User: The target is a putative 3-methyladenine DNA glycosylase from Chloroflexota: MPIIPRDFYSRPALAVARDLLGCRLVRTQSGTRLAGLILETEAYQGEDDLACHASAGKTPRTSVMYEQPGHAYVYFTYGMHWLLNAVTERAGTPAAVLIRAILPVEGVAVMAKNRPYQAMRPGWTDGPAKLTQALGIDGAFNRLDLCDETGELIIEHGKFLSDDGIEQTPRIGLNAVPEPWRSLPWRFTLREGAINAL

The starting design is an 85-residue minibinder: DKELKKKYEKEVKKAIEENREELEKVQNKKLDKAEKQLGIKFSDGERKRNIKKGLESMLDFLVDALLEGLIGEKELLEVAKFLKN

In silico complex, binder last:
């Protein structure tokens, strides 16, 4: 499958979040491809989005969101978790897509070793911190160019998905964020039937 | 099942508290690595909050692993030290 090019990411975060579903997230670890199909994404749209990190403005932590799209934005959050985002929209416009869940399809045995006790549990890559642990993604991946074909972290094209296979719901974890942002349907999830067709 | 979960919660909390200094050293090493990778410094408040949440996540995982029979009670500290995220 071909690598997703930079102009794909230059589009609005909502479009990218929808279109990343079913694409293949690929991390190369010591020469081995680890890959999962993206099952769930969330869009974060700029300084006006009170759920977006950029709502606090440009800081050393958020500066990557203002830079060239198609780069990874990896941040560390409470609970000792790494979260992976793809930066979207043109430089100067801070927006990103959080990858929240994958279905492992390549290098699964290596992913299981990356999470030995947690890989023995159902749903072991169905959360944003779970998938980064399985893929071995940490702060060293922050700012990596997702469009570099030789890079250790890329996204490859997937099959086209009709809107019927995609559910839109509010983003998770926004209890402290005021309306309307708390309820905006900016989380995109593949329905079970669409997953089974892949 | 409910009674067993409460039992394991008490046992895991006790094990974490009895080994708190060691576990916090592990958590601080994780934070030091994150600082280097991101090129930032966590405030003392941020470090304390991260350590607290890390131990809470560890407790939840260990209780579930015990309930599912994935580990035994004598393995708790060793597994806790290997949990990196």
């Amino acid at each position: 499958m071909p690598i997703i090019p930079r102009d794909f990411y230059s589009r609005p975060a909502l479009a990218v979040a929808r279109d990343l579903l079913g694409c293949r997230l690929v991390r190369t670890q010591s020469g081995t491809r680890l890959a999962g199909l993206i099952l769930e994404t969330e869009a974060y749209q700029g300084e006006d989005d009170l759920a977006c990190h950029a709502s606090a403005g440009k800081t050393p932590r958020t500066s990557v969101m203002y830079e060239q799209p198609g780069h990874a934005y990896v941040y560390f959050t409470y609970g000792m978790h790494w979260l992976l985002n793809a930066v979207t929209e043109r430089a100067g416009t801070p927006a990103a897509v959080l990858i929240r869940a994958i279905l492992p399809v390549e290098g699964v045995a290596v992913m299981a070793k990356n999470r030995p006790y947690q890989a023995m549990r159902p749903g072991w890559t169905d959360g944003p911190a779970k998938l980064t642990q399985a893929l071995g993604i940490d702060g060293a991946f922050n700012r990596l160019d997702l469009c570099d074909e030789t890079g250790e972290l890329i996204i490859e094209h997937g099959k086209f998905l009709s809107d019927d296979g995609i559910e839109q719901t509010p983003r998770i974890g926004l209890n402290a964020v005021p309306e309307p942002w708390r309820s905006l349907p900016w989380r995109f999830t593949l329905r079970e039937g669409a997953i089974n067709a892949l | 099942d409910k009674e067993l979960k409460k039992k394991y919660e008490k046992e895991v909390k006790k094990a974490i508290e009895e080994n708190r200094e060691e576990l916090e050293k592990v958590q601080n090493k994780k934070l030091d690595k994150a600082e280097k990778q991101l090129g930032i410094k966590f405030s003392d408040g941020e470090r304390k909050r991260n350590i607290k949440k890390g131990l809470e996540s560890m407790l939840d995982f260990l209780v579930d692993a015990l309930l599912e029979g994935l580990i035994g009670e004598k393995e708790l500290l060793e597994v806790a030290k290997f949990l990196k995220n």

Where do they meet?

Advisor: The binder's first helix lies against target Phe76, Met80 and Trp82 and makes polar contacts around Asp138. Its second helix meets target Arg61 and Tyr78, while binder Phe61, Ile71 and Val79 gather around target Tyr117. All structures and binding effects here are computed predictions, so experiments might show something different.

Each candidate is compared with the parent, meaning the best design so far.

User: Predict the outcome of the binder swap Q37L on complex formation.

Advisor: Binder Gln37, in the first helix, rests against target Asp138 and Gly139, hydrogen bonding to Asp138 and the Gly139 backbone. With leucine, complex formation is predicted to be disfavoured, so the parent stays. This candidate has no reliably modelled placement, which leaves its contacts unknown. Leucine cannot make either hydrogen bond, a plausible reason for the loss.

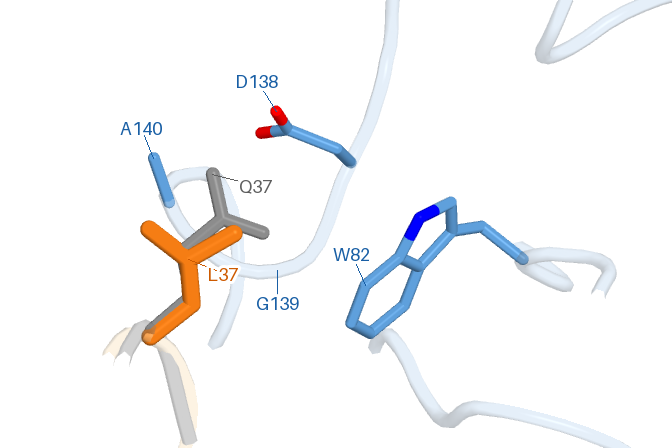
Q37L beside target Trp82, Asp138, Gly139 and Ala140, with the old side chain gray, the new one orange and target residues blue. Here and below, any dashes link polar atoms that lie close in one sampled model; the text goes by what most predictions agree on, which may be fewer bonds.

User: Any binding benefit from A65L?

Advisor: Binder Ala65, in the second helix, has no consistent contact with the target. The swap brings a predicted benefit, and this candidate becomes the parent. Leu65 sits against target Tyr117, and binder Lys30 now meets target Met80. A somewhat larger side chain probably fills space beside the tyrosine that alanine leaves open.

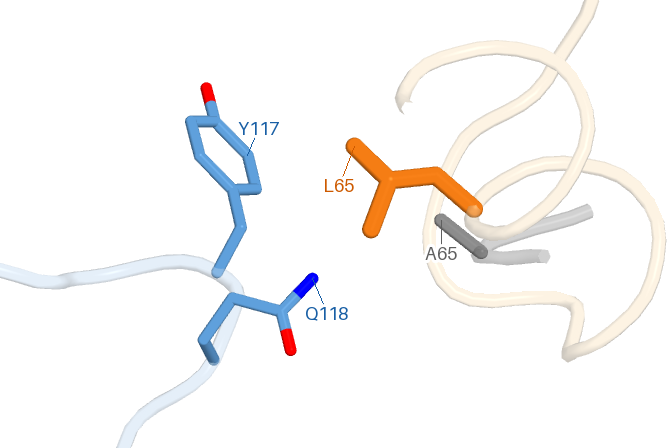
A65L with target Tyr117 and Gln118.

User: True or false: with I71L, the binder is no longer predicted to bind as well as the parent.

Advisor: Ile71, in a binder loop, leans on target Tyr117. False; the candidate is predicted to bind about as well, and the parent keeps isoleucine. Leu71 makes no lasting target contact, which suggests that this loop contact contributes little.

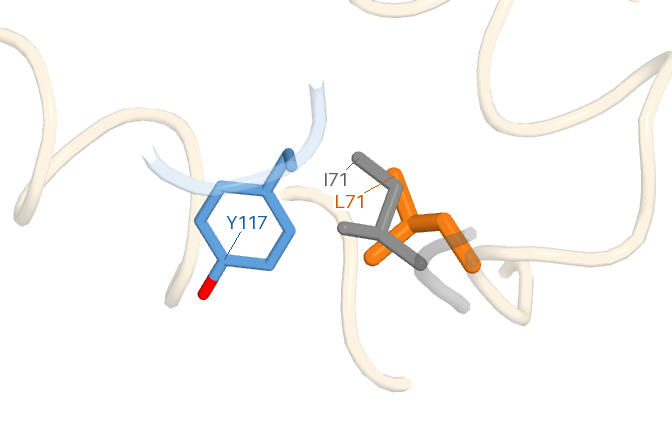
I71L with target Tyr117.

User: What does L65Y do to complex formation?

Advisor: The parent's Leu65 lies against target Tyr117. Complex formation is predicted to be disfavoured, so leucine stays. Tyr65 touches both target Tyr117 and Gln118, but binder Gln37 loses a contact with target Ala140. The bulky, rigid ring may shift how the binder sits, so touching more residues locally need not help.

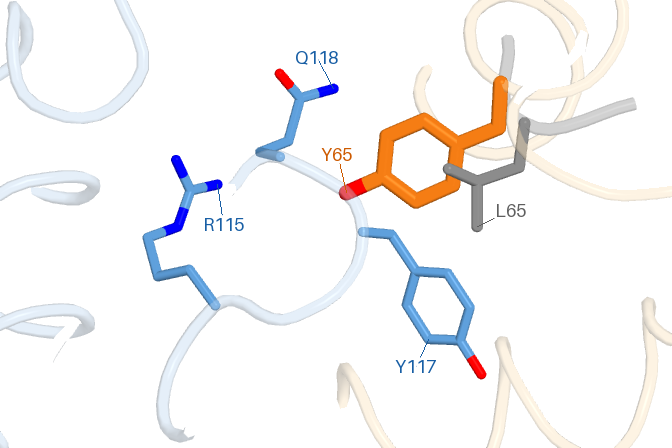
L65Y with target Arg115, Tyr117 and Gln118.

User: Does I51W bring any binding benefit?

Advisor: Binder Ile51, in the second helix, only grazes target Met80. The swap is a predicted liability and is dropped. Trp51 finds no stable target contact. Binder Lys30 and Phe42 gain contacts with target Phe76, and Lys30 hydrogen bonds to the target's Met80 backbone. However, binder Leu31 leaves target Met80, and binder Gln37 leaves target Ala140. The large ring seems to rearrange the interface without adding a contact of its own.

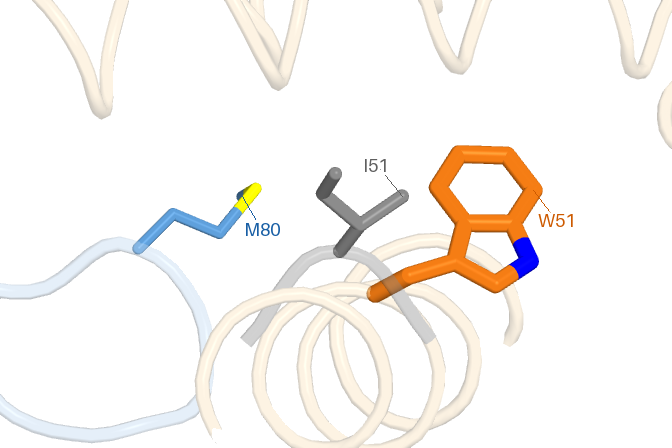
I51W with target Met80.

User: True or false: with N50Y, predicted binding falls short of the parent's.

Advisor: The parent's Asn50, in the second helix, touches target Tyr78. False; predicted binding is now far better, and this becomes the parent. Tyr50 nestles against target Phe76, Thr77, Tyr78 and Met80 and hydrogen bonds to the Phe76 backbone.

Nearby, binder Gly54 forms a backbone-to-backbone hydrogen bond with target Tyr78, binder Ser57 hydrogen bonds to target His81, and binder Phe42 meets target Arg61. Binder Arg49 gives up its hydrogen bond to target Tyr78. Tyrosine probably suits this spot because it combines a broad ring with a polar tip, helping seat the whole helix.

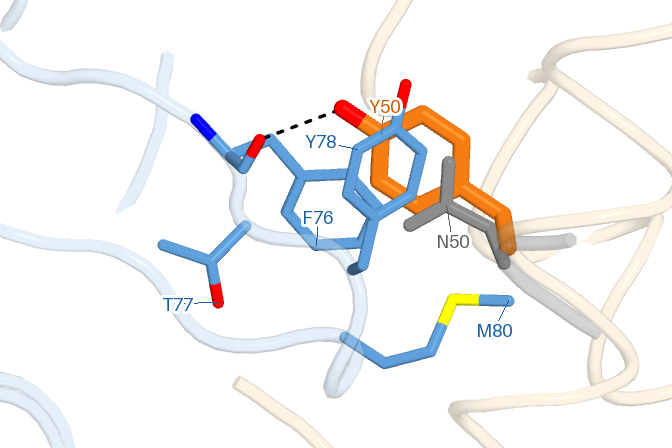
N50Y with target Phe76, Thr77, Tyr78 and Met80.

User: Predict how S57E affects complex formation.

Advisor: Binder Ser57, in the second helix, touches target Gly79 and hydrogen bonds to His81. Complex formation is predicted to be disfavoured, and serine stays. Glu57 makes the same contacts, so they do not explain the result. A longer, charged side chain may be harder to accommodate so close to the target.

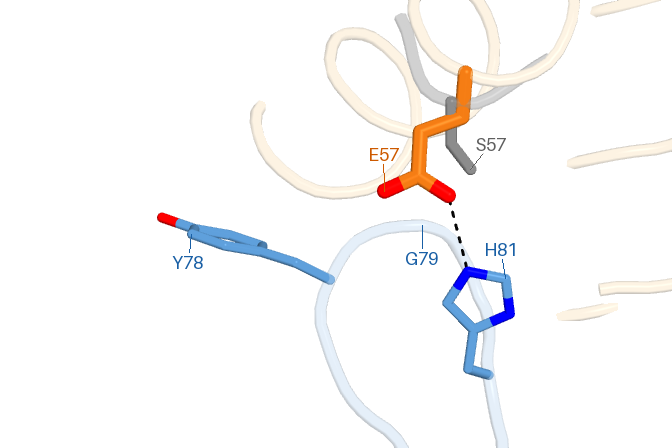
S57E with target Tyr78, Gly79 and His81.

User: Any binding benefit from Y50L?

Advisor: Binder Tyr50 spans target Phe76, Thr77, Tyr78 and Met80 and bonds to the Phe76 backbone. No benefit is predicted; the swap is a liability and is not kept. Leu50 touches only target Tyr78, while binder Ile40, Phe42 and Glu46 all lose target Arg61, breaking a salt bridge in the case of Glu46. Hydrophobicity alone apparently cannot replace tyrosine's reach and hydrogen bond.

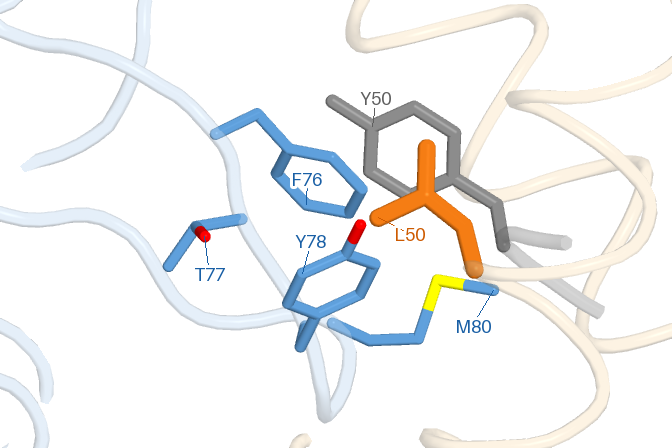
Y50L with target Phe76, Thr77, Tyr78 and Met80.

User: True or false: with L65R, the binder is expected to bind less well than the parent.

Advisor: In this parent, Leu65 contacts target Tyr117 and Gln118. False; it is expected to bind about equally well, and leucine stays. Arg65 lies along target Tyr117 and hydrogen bonds to its backbone, while binder Leu70 loses target Arg121. Arginine's flexible hydrocarbon stem may stand in for leucine, with the gains and losses roughly cancelling.

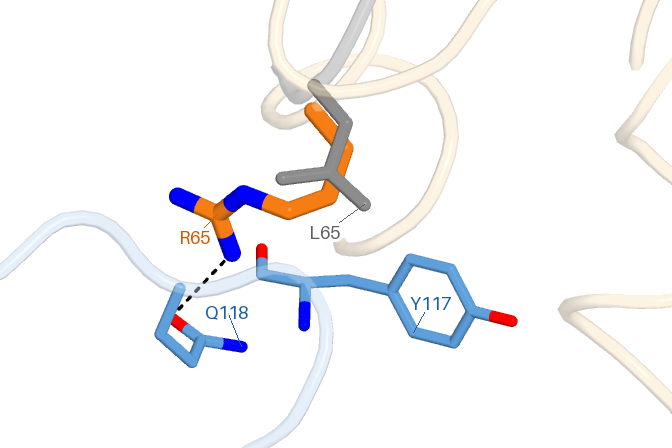
L65R with target Tyr117 and Gln118.

User: What is the outcome of Y50M for complex formation?

Advisor: Binder Tyr50 covers target Phe76 through Tyr78 and Met80, with its hydrogen bond to the Phe76 backbone. Methionine is predicted to disfavour complex formation, so the parent stands. Met50 reaches target Phe76 and Tyr78 without that bond. Binder Phe42 gains target Phe76 and binder Arg49 bonds to target Tyr78 again, but binder Gly54 and Ser57 lose their hydrogen bonds to the target. A flexible chain probably positions the helix less well than tyrosine does.

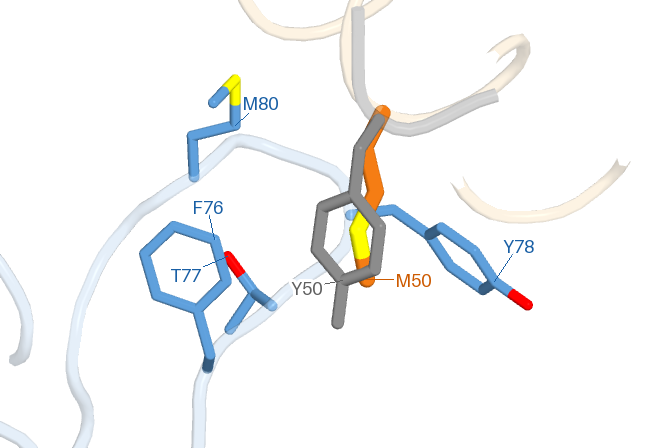
Y50M with target Phe76, Thr77, Tyr78 and Met80.

User: Is there a binding benefit from L65V?

Advisor: Binder Leu65 rests on target Tyr117 and Gln118. The prediction is no benefit and no harm, so leucine remains. Val65 only brushes those residues. Binder Phe61 picks up target Tyr117, and binder Gly54 loses its backbone bond to target Tyr78. The neighbouring phenylalanine may make up for valine's shorter reach.

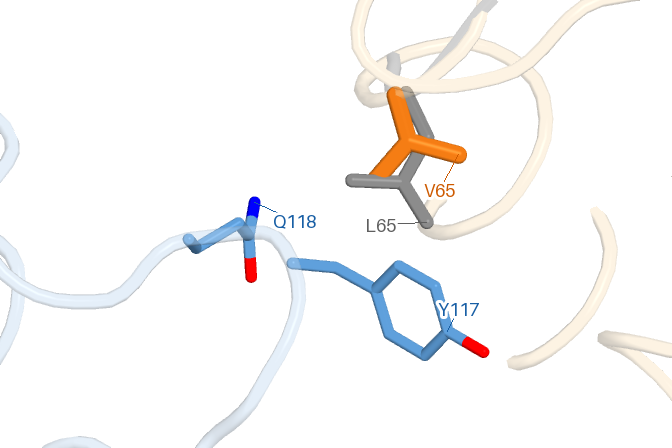
L65V with target Tyr117 and Gln118.

User: True or false: with F61E, predicted binding is weaker than the parent's.

Advisor: Binder Phe61, in the second helix, sits against target Gln118. False; the candidate is predicted to bind better and becomes the parent. Glu61 makes only glancing contact with target His81, while binder Lys84, in the third helix, gains a hydrogen bond to the target's Gly79 backbone. Glutamate's own contacts do not account for the gain. Removing the ring may let the third helix settle closer.

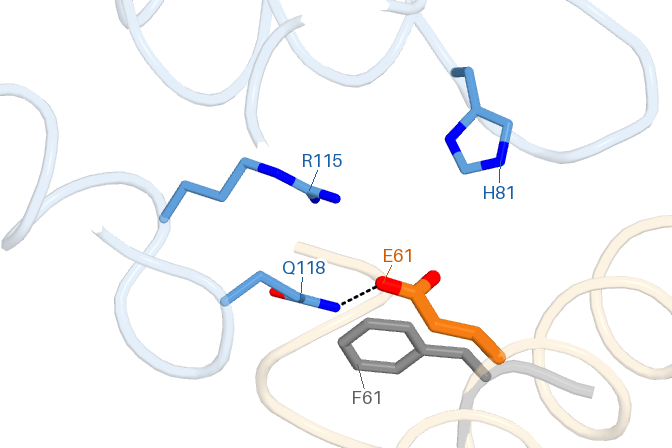
F61E with target His81, Arg115 and Gln118.

User: Predict the effect of Y50N on complex formation.

Advisor: The parent's Tyr50 now touches target Phe76, Thr77 and Tyr78, still bonding to the Phe76 backbone. Returning to asparagine is predicted to disfavour the complex, so tyrosine stays. Asn50 keeps only target Tyr78. Binder Phe42 loses target Arg61, and binder Ser57 loses target Gly79 and His81. Asparagine can form hydrogen bonds but is probably too short to fill this site.

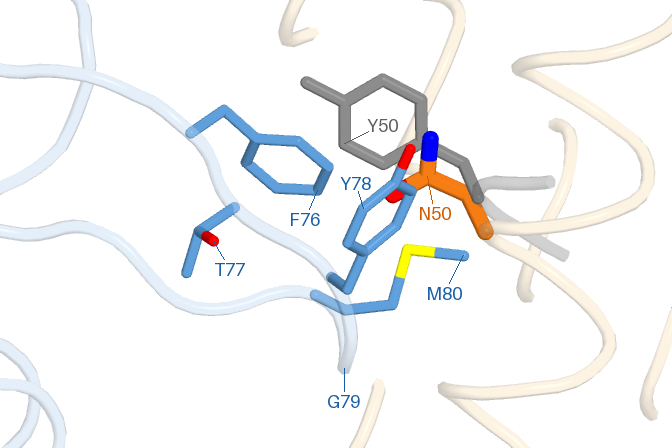
Y50N with target Phe76 through Met80.

User: Any binding benefit from L38E?

Advisor: Binder Leu38, in the first helix, is tucked against target Trp82 and Asn142. The swap is a large predicted liability and is dropped. Glu38 still touches target Trp82 and hydrogen bonds to the Phe76 backbone. Binder Gln37 gains target Trp82, and a backbone hydrogen bond links binder Lys84 with target Gln133, but binder Ile40, Phe42 and Glu46 all lose target Arg61. Burying a charge beside aromatic rings, and disturbing the arginine's partners, likely costs much more than the new bonds return.

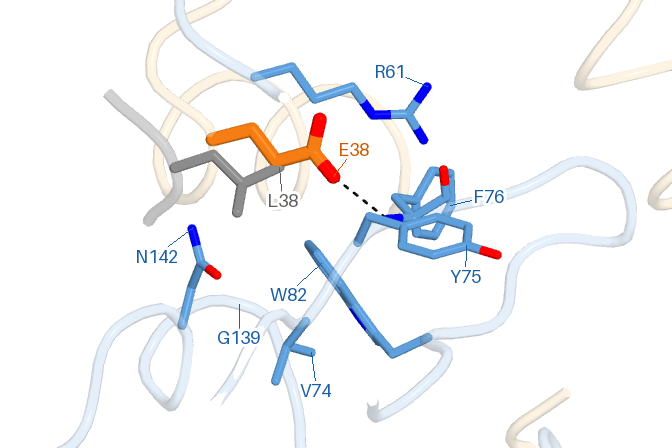
L38E with target Arg61, Phe76, Trp82, Asn142 and their neighbours.

User: True or false: with Y50E, the binder is no longer expected to bind as well as the parent.

Advisor: Binder Tyr50 lies across target Phe76 through Tyr78 and bonds to the Phe76 backbone. True, it is expected to bind less well, and the parent is unchanged. Glu50 trades those contacts for a hydrogen bond to the target's Gly79 backbone. Binder Gln27 and Ser57 find new bonds to the target backbone, but binder Gln27 and Leu31 lose target Met80, and binder Phe42 loses target Arg61. The added polar contacts apparently cannot replace the ring's packing.

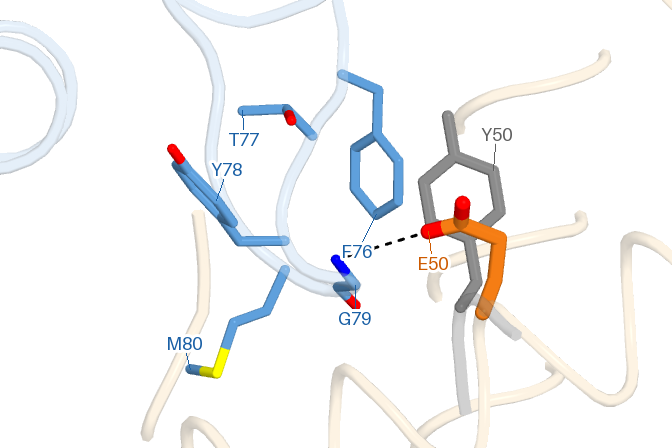
Y50E with target Phe76 through Met80.

User: Which design is best overall?

Advisor: The one carrying A65L, N50Y and F61E, which has a confidently modelled interface and is predicted to bind far better than the start: DKELKKKYEKEVKKAIEENREELEKVQNKKLDKAEKQLGIKFSDGERKRYIKKGLESMLDELVDLLLEGLIGEKELLEVAKFLKN

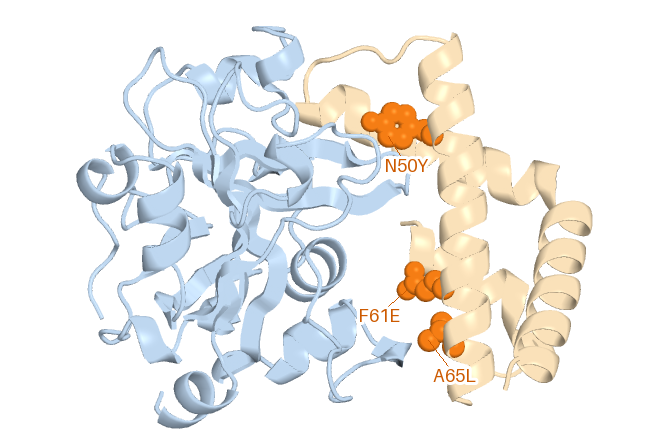
The whole final complex, with the target pale blue, the binder pale orange and side chains that differ from the start as orange spheres.

User: What does this target want from a binder?

Advisor: The predictions favour tyrosine at binder position 50, covering target Phe76 through Tyr78 and bonding to the backbone. Small residues follow along that helix, with binder Gly54 and Ser57 bonding to target Tyr78 and His81.

On the first helix, they favour hydrophobic Leu38 against target Trp82 and polar Gln37 at target Asp138 and Gly139. Binder Ile40, Phe42 and Glu46 surround target Arg61, and several poorer candidates lose contacts there. Beside target Tyr117, binder position 65 does better with leucine than alanine and tolerates valine or arginine. Binder position 61 does better with glutamate than phenylalanine, perhaps indirectly.

In the binder, the predictions argue against leucine at 37, tryptophan at 51, tyrosine at 65, and leucine, methionine or asparagine at 50. They also disfavour glutamate at 50, at 57 and, most strongly, at 38.